# Designing a minibinder against Rof

The target is the transcriptional antiterminator Rof from Gammaproteobacteria.

Target sequence: MSSNDYQPISCDLHSEYELLAMHRKPVTVQYLDDQGAEQHFQGIIKDLVTRDGAEYMQLEGEDGTLEVRLDRIERVRKH

Starting binder: ESLEFFEELDLEEFEAFLRRFRERFRREREGPAFERFKRRFLRLLELFERVVEGKPEEWREAFKEFIEEIRRELRR

Structure prediction before any mutation:
């Protein structure tokens, strides 16, 4: 799995995601999947991790878990 | 904005976050993307410094202890 096309997000945006993870409030994440289609996931941000040079958001919700690359996230909305 | 976010946290939640972030720091310290992680981390520290200025002493003490632990990790 190559992450060579990952485009790092800004430090300010990353800090917003870290703060959301700390707050542990439910969010809805709008993101693009591997097919380029828009998807939504409701849950709590569990962690931000780095793997193979790319950064990911890990979420846990009632419908399971999600791991999504930060540069594929279009919007994160707090509930 | 970011400071308003911290008004909703209590001390226990803040301390729990510092512990989780310390563990993340240890994971990233030896990783290939540490320089990027360090820049992101330093930016977040600026926010924390502003937050603890307006909080009771216990918040500043928790943050100070966290910073000392990070400094020890960097000296390894």
């Amino acid at each position: 799995m190559s992450s060579n096309d990952y485009q790092p997000i800004s430090c300010d945006l990353h800090s917003e995601y870290e703060l959301l993870a700390m707050h542990r409030k439910p969010v809805t994440v709008q993101y693009l999947d591997d097919q380029g289609a828009e998807q939504h996931f409701q849950g709590i941000i569990k962690d931000l991790v780095t793997r193979d040079g790319a950064e990911y958001m890990q979420l846990e919700g009632e419908d399971g878990t999600l791991e999504v690359r930060l540069d594929r996230i279009e919007r994160v909305r707090k509930h | 904005e970011s400071l308003e976010f911290f008004e909703e946290l209590d001390l226990e939640e803040f301390e729990a976050f510092l512990r989780r972030f310390r563990e993340r720091f240890r994971r990233e310290r030896e990783g290939p993307a540490f320089e990027r992680f360090k820049r992101r981390f330093l930016r977040l520290l600026e926010l924390f410094e502003r937050v603890v200025e307006g909080k009771p002493e216990e918040w500043r003490e928790a943050f100070k202890e966290f910073i000392e632990e990070i400094r020890r990790e960097l000296r390894r």

All structures and effects described here are computed predictions, with no binding measurements behind them.

## Round 1: Glu1Ser

Problem: The starting binder is the first template, meaning the best design so far. What does Glu1Ser do at its N-terminus?

Solution: The replacement is predicted to boost binding and enters the template. Glu1 has no stable partner, whereas Ser1 grazes target Lys78, and binder Leu44 gains contact with target Ser15. These small changes do not clearly explain the gain.

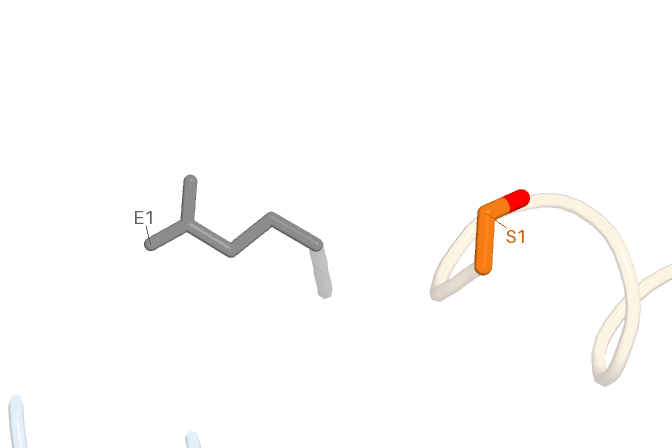
Glu1Ser, with the old binder overlaid on the new pose and no target residue near enough to draw; close-ups show old side chains gray, new ones orange and target residues blue. The close-ups each come from a single predicted structure, whose polar contacts are dashed; some don't hold up in repeat predictions, and the text doesn't count them.

## Round 2: Leu47Phe

Problem: How does the binder respond to Leu47Phe in helix 3?

Solution: Predicted affinity is about the same, so the template keeps leucine. Either side chain rests against target Leu19, suggesting that the larger ring adds little. Binder Glu8 also loses its salt bridge to target Lys25.

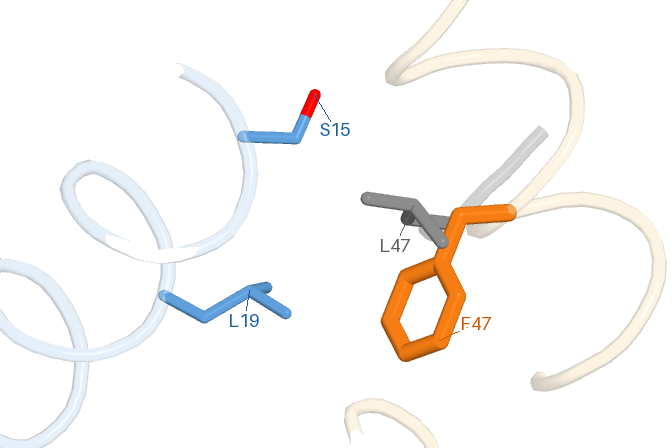
Leu47Phe beside target Ser15 and Leu19.

## Round 3: Phe21Tyr, Glu28Arg and Val51Leu

Problem: What follows from combining Phe21Tyr and Glu28Arg in helix 2 with Val51Leu in helix 3?

Solution: Predicted binding holds steady, and none is kept. Tyr21 makes less contact with target Glu18 than Phe21 does. Arg28 preserves the hydrogen bond to target Thr50 and adds packing there, while position 51 stays unengaged. Gains and losses may offset each other.

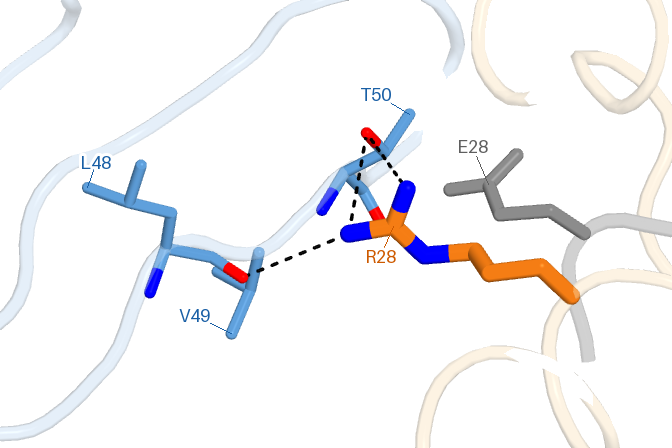
Glu28Arg with target Leu48, Val49 and Thr50.

## Round 4: Arg24Lys

Problem: Arg24Lys exchanges one positive side chain for another in helix 2. What is the effect?

Solution: Predicted affinity increases, and Lys24 joins the template. Like arginine, it forms salt bridges with target Glu18 and Asp47 and a hydrogen bond to the backbone of target Leu48. Packing against that leucine disappears, as does the bond from binder Glu28 to target Thr50. The smaller charged group may fit this acidic site better, though the contacts alone do not show why.

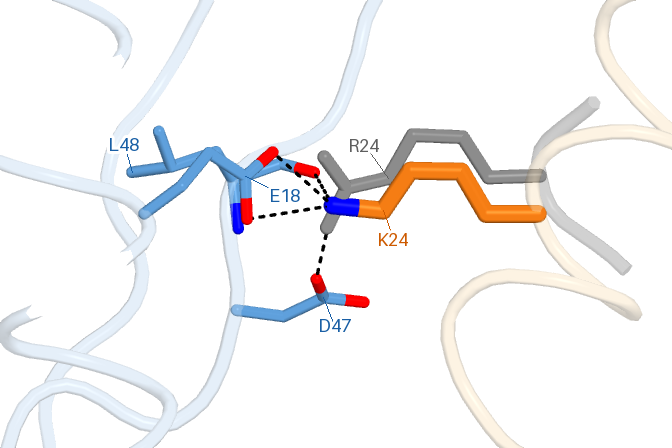
Arg24Lys among target Glu18, Asp47 and Leu48.

## Round 5: Phe5Met

Problem: What happens when Phe5Met puts a flexible chain in place of a ring in helix 1?

Solution: Little changes in predicted binding, and Phe5 stays. Methionine still lies against target Leu19, Leu20 and His23, which may make up for losing contact with target Lys78 and a backbone hydrogen bond to the histidine.

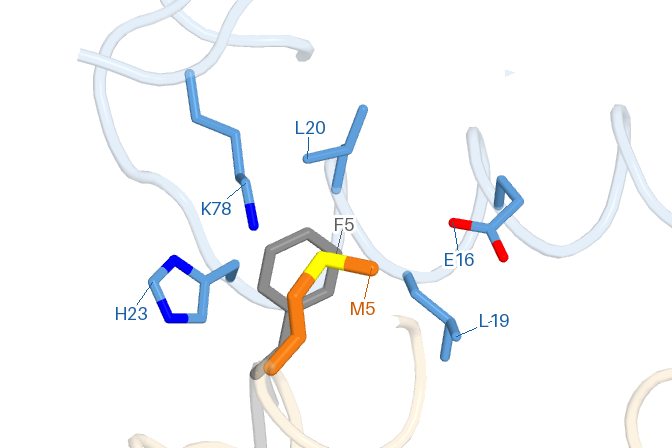
Phe5Met near target Leu19, Leu20, His23 and Lys78.

## Round 6: Phe6Leu, Ala16Arg and Leu47Ile

Problem: Phe6Leu, Ala16Arg and Leu47Ile alter helices 1, 2 and 3, respectively. How does the combination fare?

Solution: Together they are predicted to boost binding, and all are carried forward. Leu6 maintains contact with target Leu19, Arg16 has no steady partner, and Ile47 only brushes target Ser15. Elsewhere, binder Arg20 gains a salt bridge to target Asp47, and binder Phe5 and Phe21 settle against target Met22, with Phe5 leaving target Leu19, Leu20 and Lys78. This rearrangement may underlie the gain, but no single replacement can be credited.

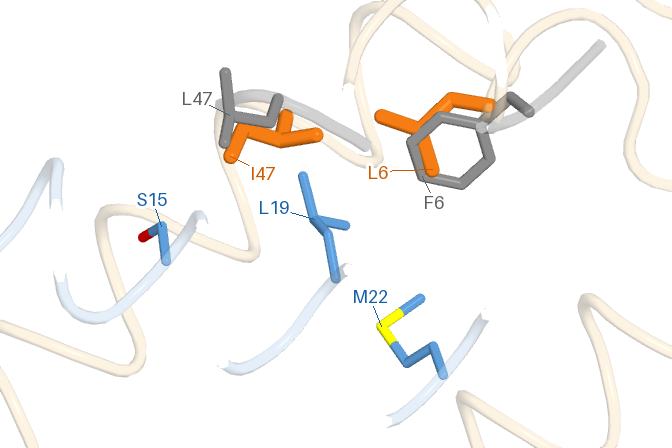
Phe6Leu and Leu47Ile with target Ser15, Leu19 and Met22.

## Round 7: Lys24Val

Problem: What does Lys24Val, which introduces a short, branched side chain, do in helix 2?

Solution: Predicted affinity decreases sharply, so Lys24 remains. The variant cannot be placed reliably on the target. Valine cannot reproduce lysine's bonds to target Glu18, Asp47 and the Leu48 backbone, which probably anchor the binder.

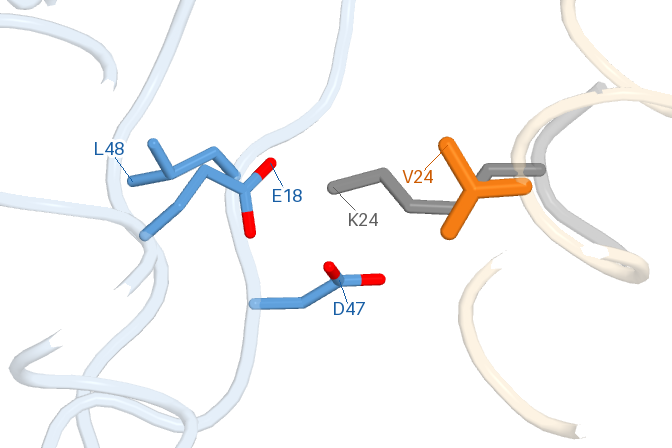
Lys24Val overlaid on the template's pose, with target Glu18, Asp47 and Leu48.

## Round 8: Arg20Phe

Problem: One turn earlier in helix 2, what comes of Arg20Phe?

Solution: It is predicted to diminish binding and is dropped. Arg20 pairs with target Asp47 and hydrogen-bonds to the backbone of target Lys46, whereas phenylalanine merely skims the aspartate. Binder Leu44 also loses contact with target Ser15 and Glu18. A nonpolar ring seems poorly suited to this polar site.

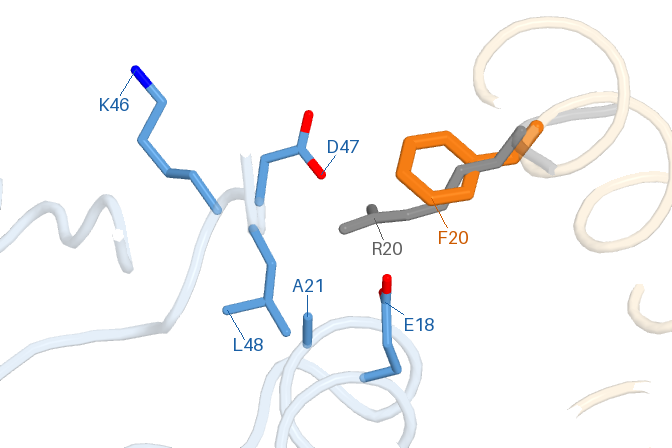
Arg20Phe near target Glu18, Lys46 and Asp47.

## Round 9: Lys24Leu

Problem: Lys24Leu places a helix-favoring, nonpolar residue in helix 2. How does it compare with the template?

Solution: Predicted affinity decreases, and the template stands. Leucine leans on target Glu18 but supplies none of lysine's polar bonds. That packing, along with new contacts from binder Ser2 and Leu3 to target Glu16, may explain why it costs less than valine.

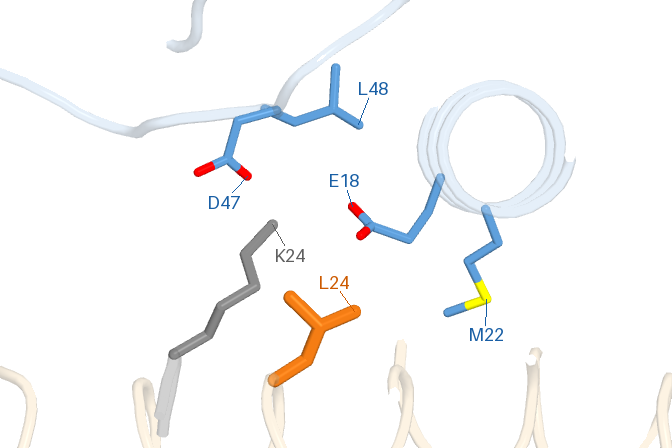
Lys24Leu with target Glu18, Met22, Asp47 and Leu48.

## Round 10: Lys24Asn

Problem: What about Lys24Asn, which makes the same position polar but neutral?

Solution: This replacement is predicted to diminish binding greatly and is set aside. Asparagine hardly reaches target Asp47 and Leu48, and lysine's salt bridges and backbone bond are gone. Polarity alone appears insufficient: the site seems to need length and positive charge.

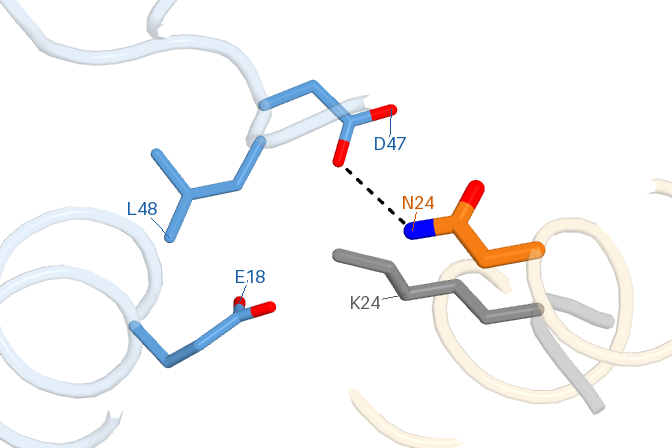
Lys24Asn beside target Glu18, Asp47 and Leu48.

## Round 11: Phe48Asp

Problem: How does Phe48Asp in helix 3 affect the design?

Solution: There is a large decrease in predicted affinity, and Phe48 is retained. Its ring sits against target Met22 in the template, while the variant yields no dependable bound arrangement. Burying a charge beside methionine is probably costly, and aspartate may also destabilize the helix.

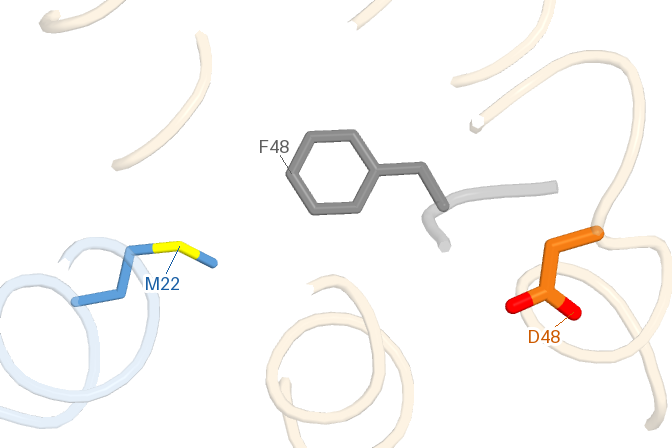
Phe48Asp overlaid on the template's pose, next to target Met22.

## Round 12: Phe21Met

Problem: What results from Phe21Met in helix 2?

Solution: Predicted affinity increases, making this the new template. Met21 keeps the contact with target Met22 and gives up the ring's contact with target Glu18. Binder Ser2 gains hydrogen bonds to target Glu16 and Lys78, and binder Leu3 meets target Leu19, although binder Phe5 leaves target Met22. The flexible side chain may let the binder's N-terminus settle closer.

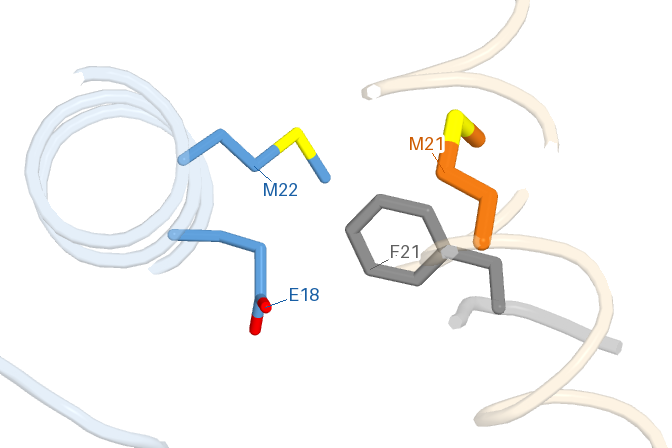
Phe21Met with target Glu18 and Met22.

## Round 13: Leu6His, Lys24Met and Ile47Val

Problem: Leu6His, Lys24Met and Ile47Val change one residue in each helix. What is their joint effect?

Solution: The set is predicted to diminish binding severely and is discarded. No trustworthy placement emerges. In the template, Leu6 and Ile47 contact target Leu19, while Lys24 bridges target Glu18 and Asp47. Losing that charge is a plausible cause, given earlier rounds, but the replacements cannot be separated.

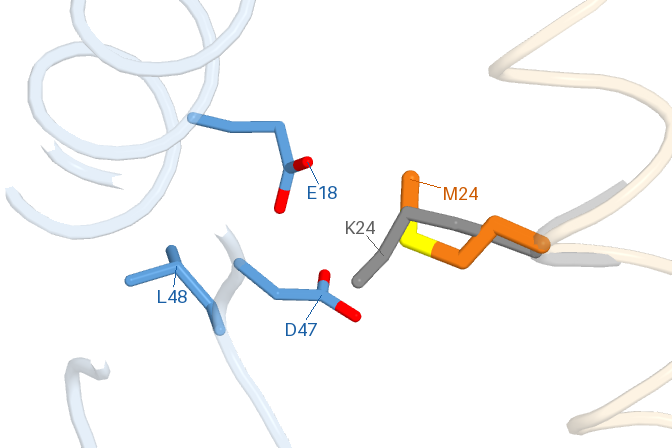
Lys24Met overlaid on the template's pose, with target Glu18, Asp47 and Leu48.

## Round 14: Phe5Met

Problem: What does Phe5Met do in helix 1 of the current template?

Solution: Predicted affinity decreases, so Phe5 stays. Met5 remains against target His23 but trades target Leu19 for Leu20. Despite gains elsewhere, binder Ser2, Leu3 and Arg16 lose their respective contacts with target Lys78, Leu19 and Met22. The same replacement is neutral in round 5, so its effect appears to depend on the surrounding sequence.

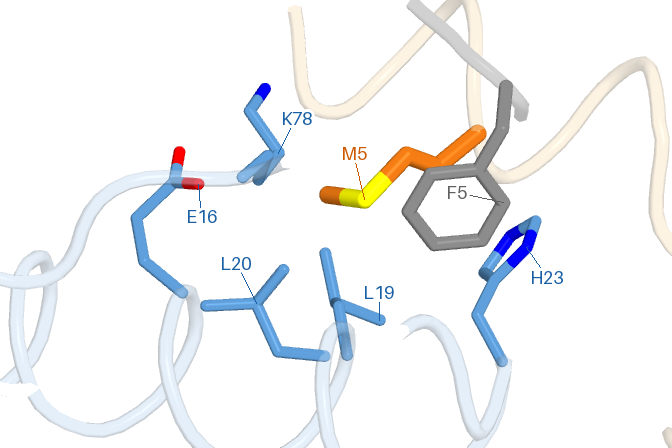
Phe5Met among target Glu16, Leu19, Leu20, His23 and Lys78.

## Round 15: Arg43Val

Problem: Arg43Val removes a charge from helix 3. What follows?

Solution: Predicted binding is essentially unchanged, and the template keeps Arg43. Arginine contacts target Cys11 and pairs with target Asp12, while valine only grazes these residues and target Ser15. This salt bridge apparently contributes little overall.

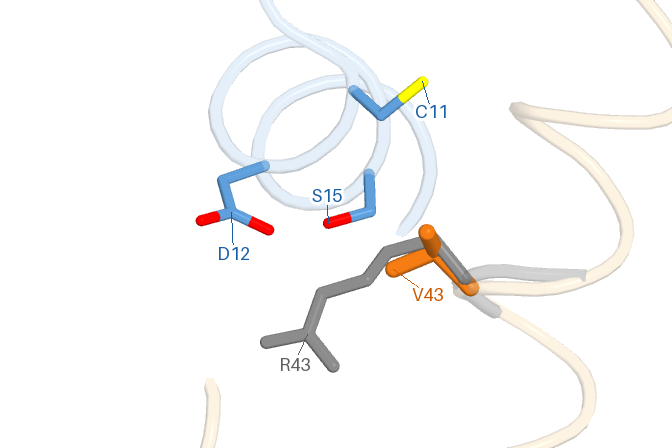
Arg43Val beside target Cys11, Asp12 and Ser15.

## Round 16: Arg27Ile

Problem: Arg27Ile removes a charge from helix 2. How does the design respond?

Solution: The replacement is predicted to diminish binding and is not adopted. Arg27 forms a salt bridge with target Asp47, whereas isoleucine finds no lasting partner. Binder Ser2 and Leu3 also lose contacts. Positive charge near this aspartate again seems valuable.

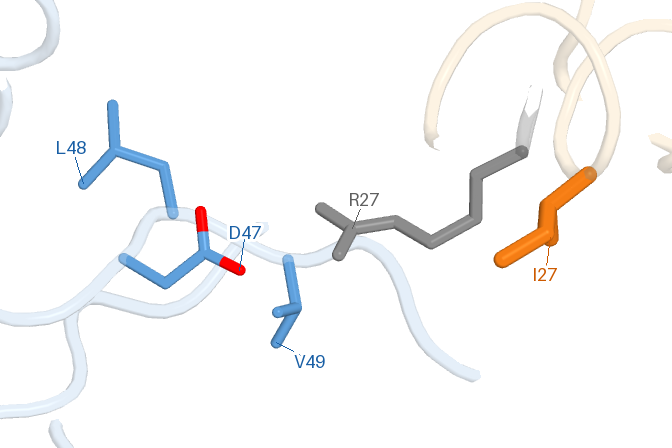
Arg27Ile with target Asp47, Leu48 and Val49.

## Round 17: Ser2Ala, Leu42Gly and Arg43Ala

Problem: What happens with Ser2Ala in the N-terminal loop plus Leu42Gly and Arg43Ala in helix 3?

Solution: Predicted affinity decreases, leaving the template as it is. Ala2 rests on target Leu19 in place of serine's hydrogen bonds to target Glu16 and Lys78. Ala43 still touches target Cys11 but cannot pair with target Asp12. Position 42 has no steady target contact, though glycine could weaken its helix. Any of these may contribute.

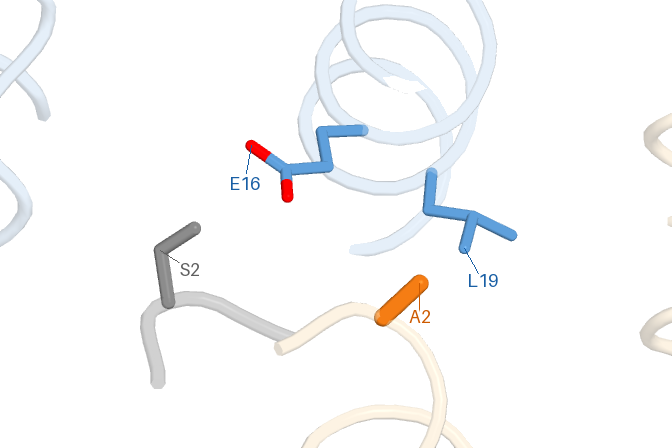
Ser2Ala near target Glu16 and Leu19, with the old binder overlaid on the new pose.

## Round 18: Phe5Gln

Problem: Phe5Gln brings an amide into helix 1. What is the result?

Solution: Glutamine is predicted to diminish binding and is not kept. It contacts target His23 but loses the ring's packing against target Leu19. Binder Ser2, Leu3 and Arg16 lose the same contacts as in round 14, suggesting that the ring helps position this template.

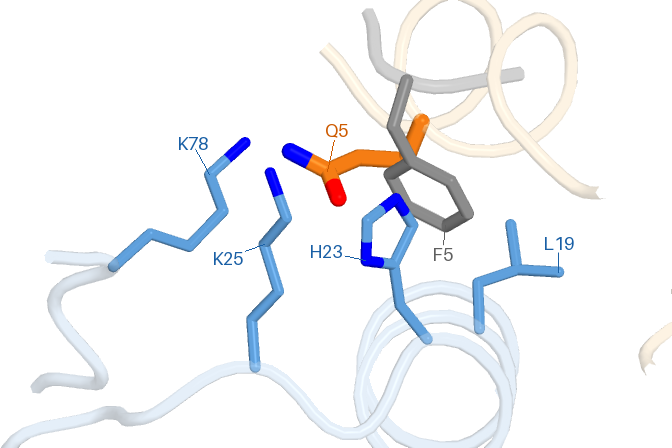
Phe5Gln with target Leu19, His23, Lys25 and Lys78.

## Round 19: Ser2Ala, Pro32Glu and Arg76Gln

Problem: How do the loop replacements Ser2Ala, Pro32Glu and Arg76Gln act together?

Solution: Predicted affinity decreases, and none is carried forward. Ala2 again exchanges hydrogen bonds for packing. Glu32 bonds to the backbone of target Asp52 and Gly53 but brings its negative charge close to that aspartate, while position 76 stays unengaged. The lost serine bonds or the repulsion could be responsible.

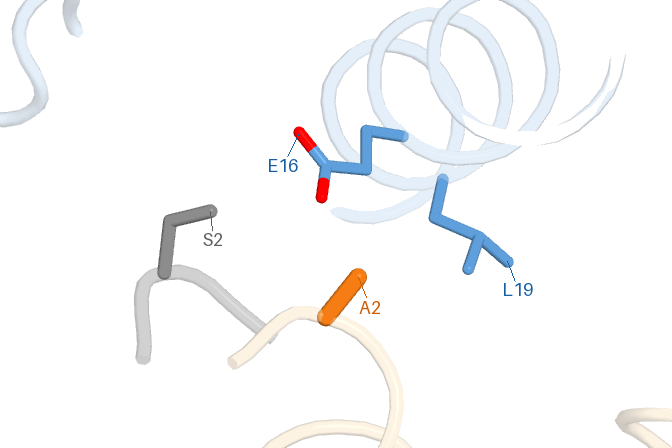
Ser2Ala beside target Glu16 and Leu19, with the old binder superimposed on the new pose.

## What Rof wants from a binder

The best design is the template from round 12, carrying Glu1Ser, Phe6Leu, Ala16Arg, Phe21Met, Arg24Lys and Leu47Ile. Its predicted binding is far stronger than the starting binder's, and its interface is modelled with confidence.

Final binder: SSLEFLEELDLEEFERFLRRMREKFRREREGPAFERFKRRFLRLLEIFERVVEGKPEEWREAFKEFIEEIRRELRR

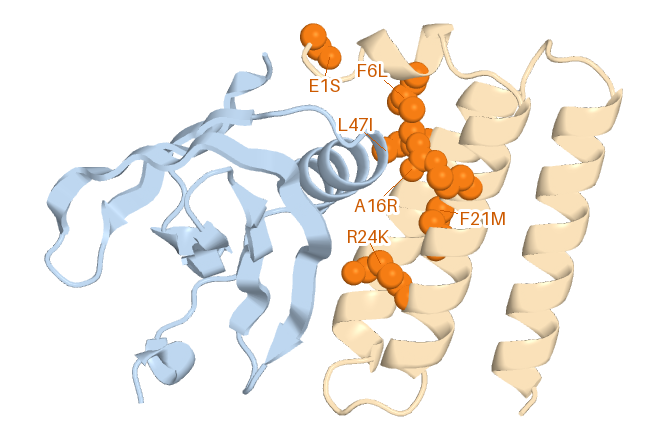
The final complex, with the target pale blue, the binder pale orange and side chains that differ from the start as orange spheres.

The predictions favor long, positive side chains at binder positions 20, 24 and 27, facing the acidic patch of target Glu18 and Asp47. Lysine is the best residue tried at 24. Binder Arg36 and Arg40 pair with target Glu55, but their importance is untested, and position 43 tolerates valine.

They also favor nonpolar cover for target Leu19, supplied by binder Leu3, Phe5, Leu6, Leu44, Ile47 and Phe48, and for target Met22, supplied by binder Phe17 and Met21. Methionine is preferred at 21 and phenylalanine at 5, while a ring at 47 adds nothing evident. Binder Ser2 appears worth keeping for its hydrogen bonds, although it is never replaced alone.

The changes to avoid, by these predictions, are neutral residues at binder positions 20, 27 and especially 24, aspartate at 48, and loss of the ring at 5 in the final template.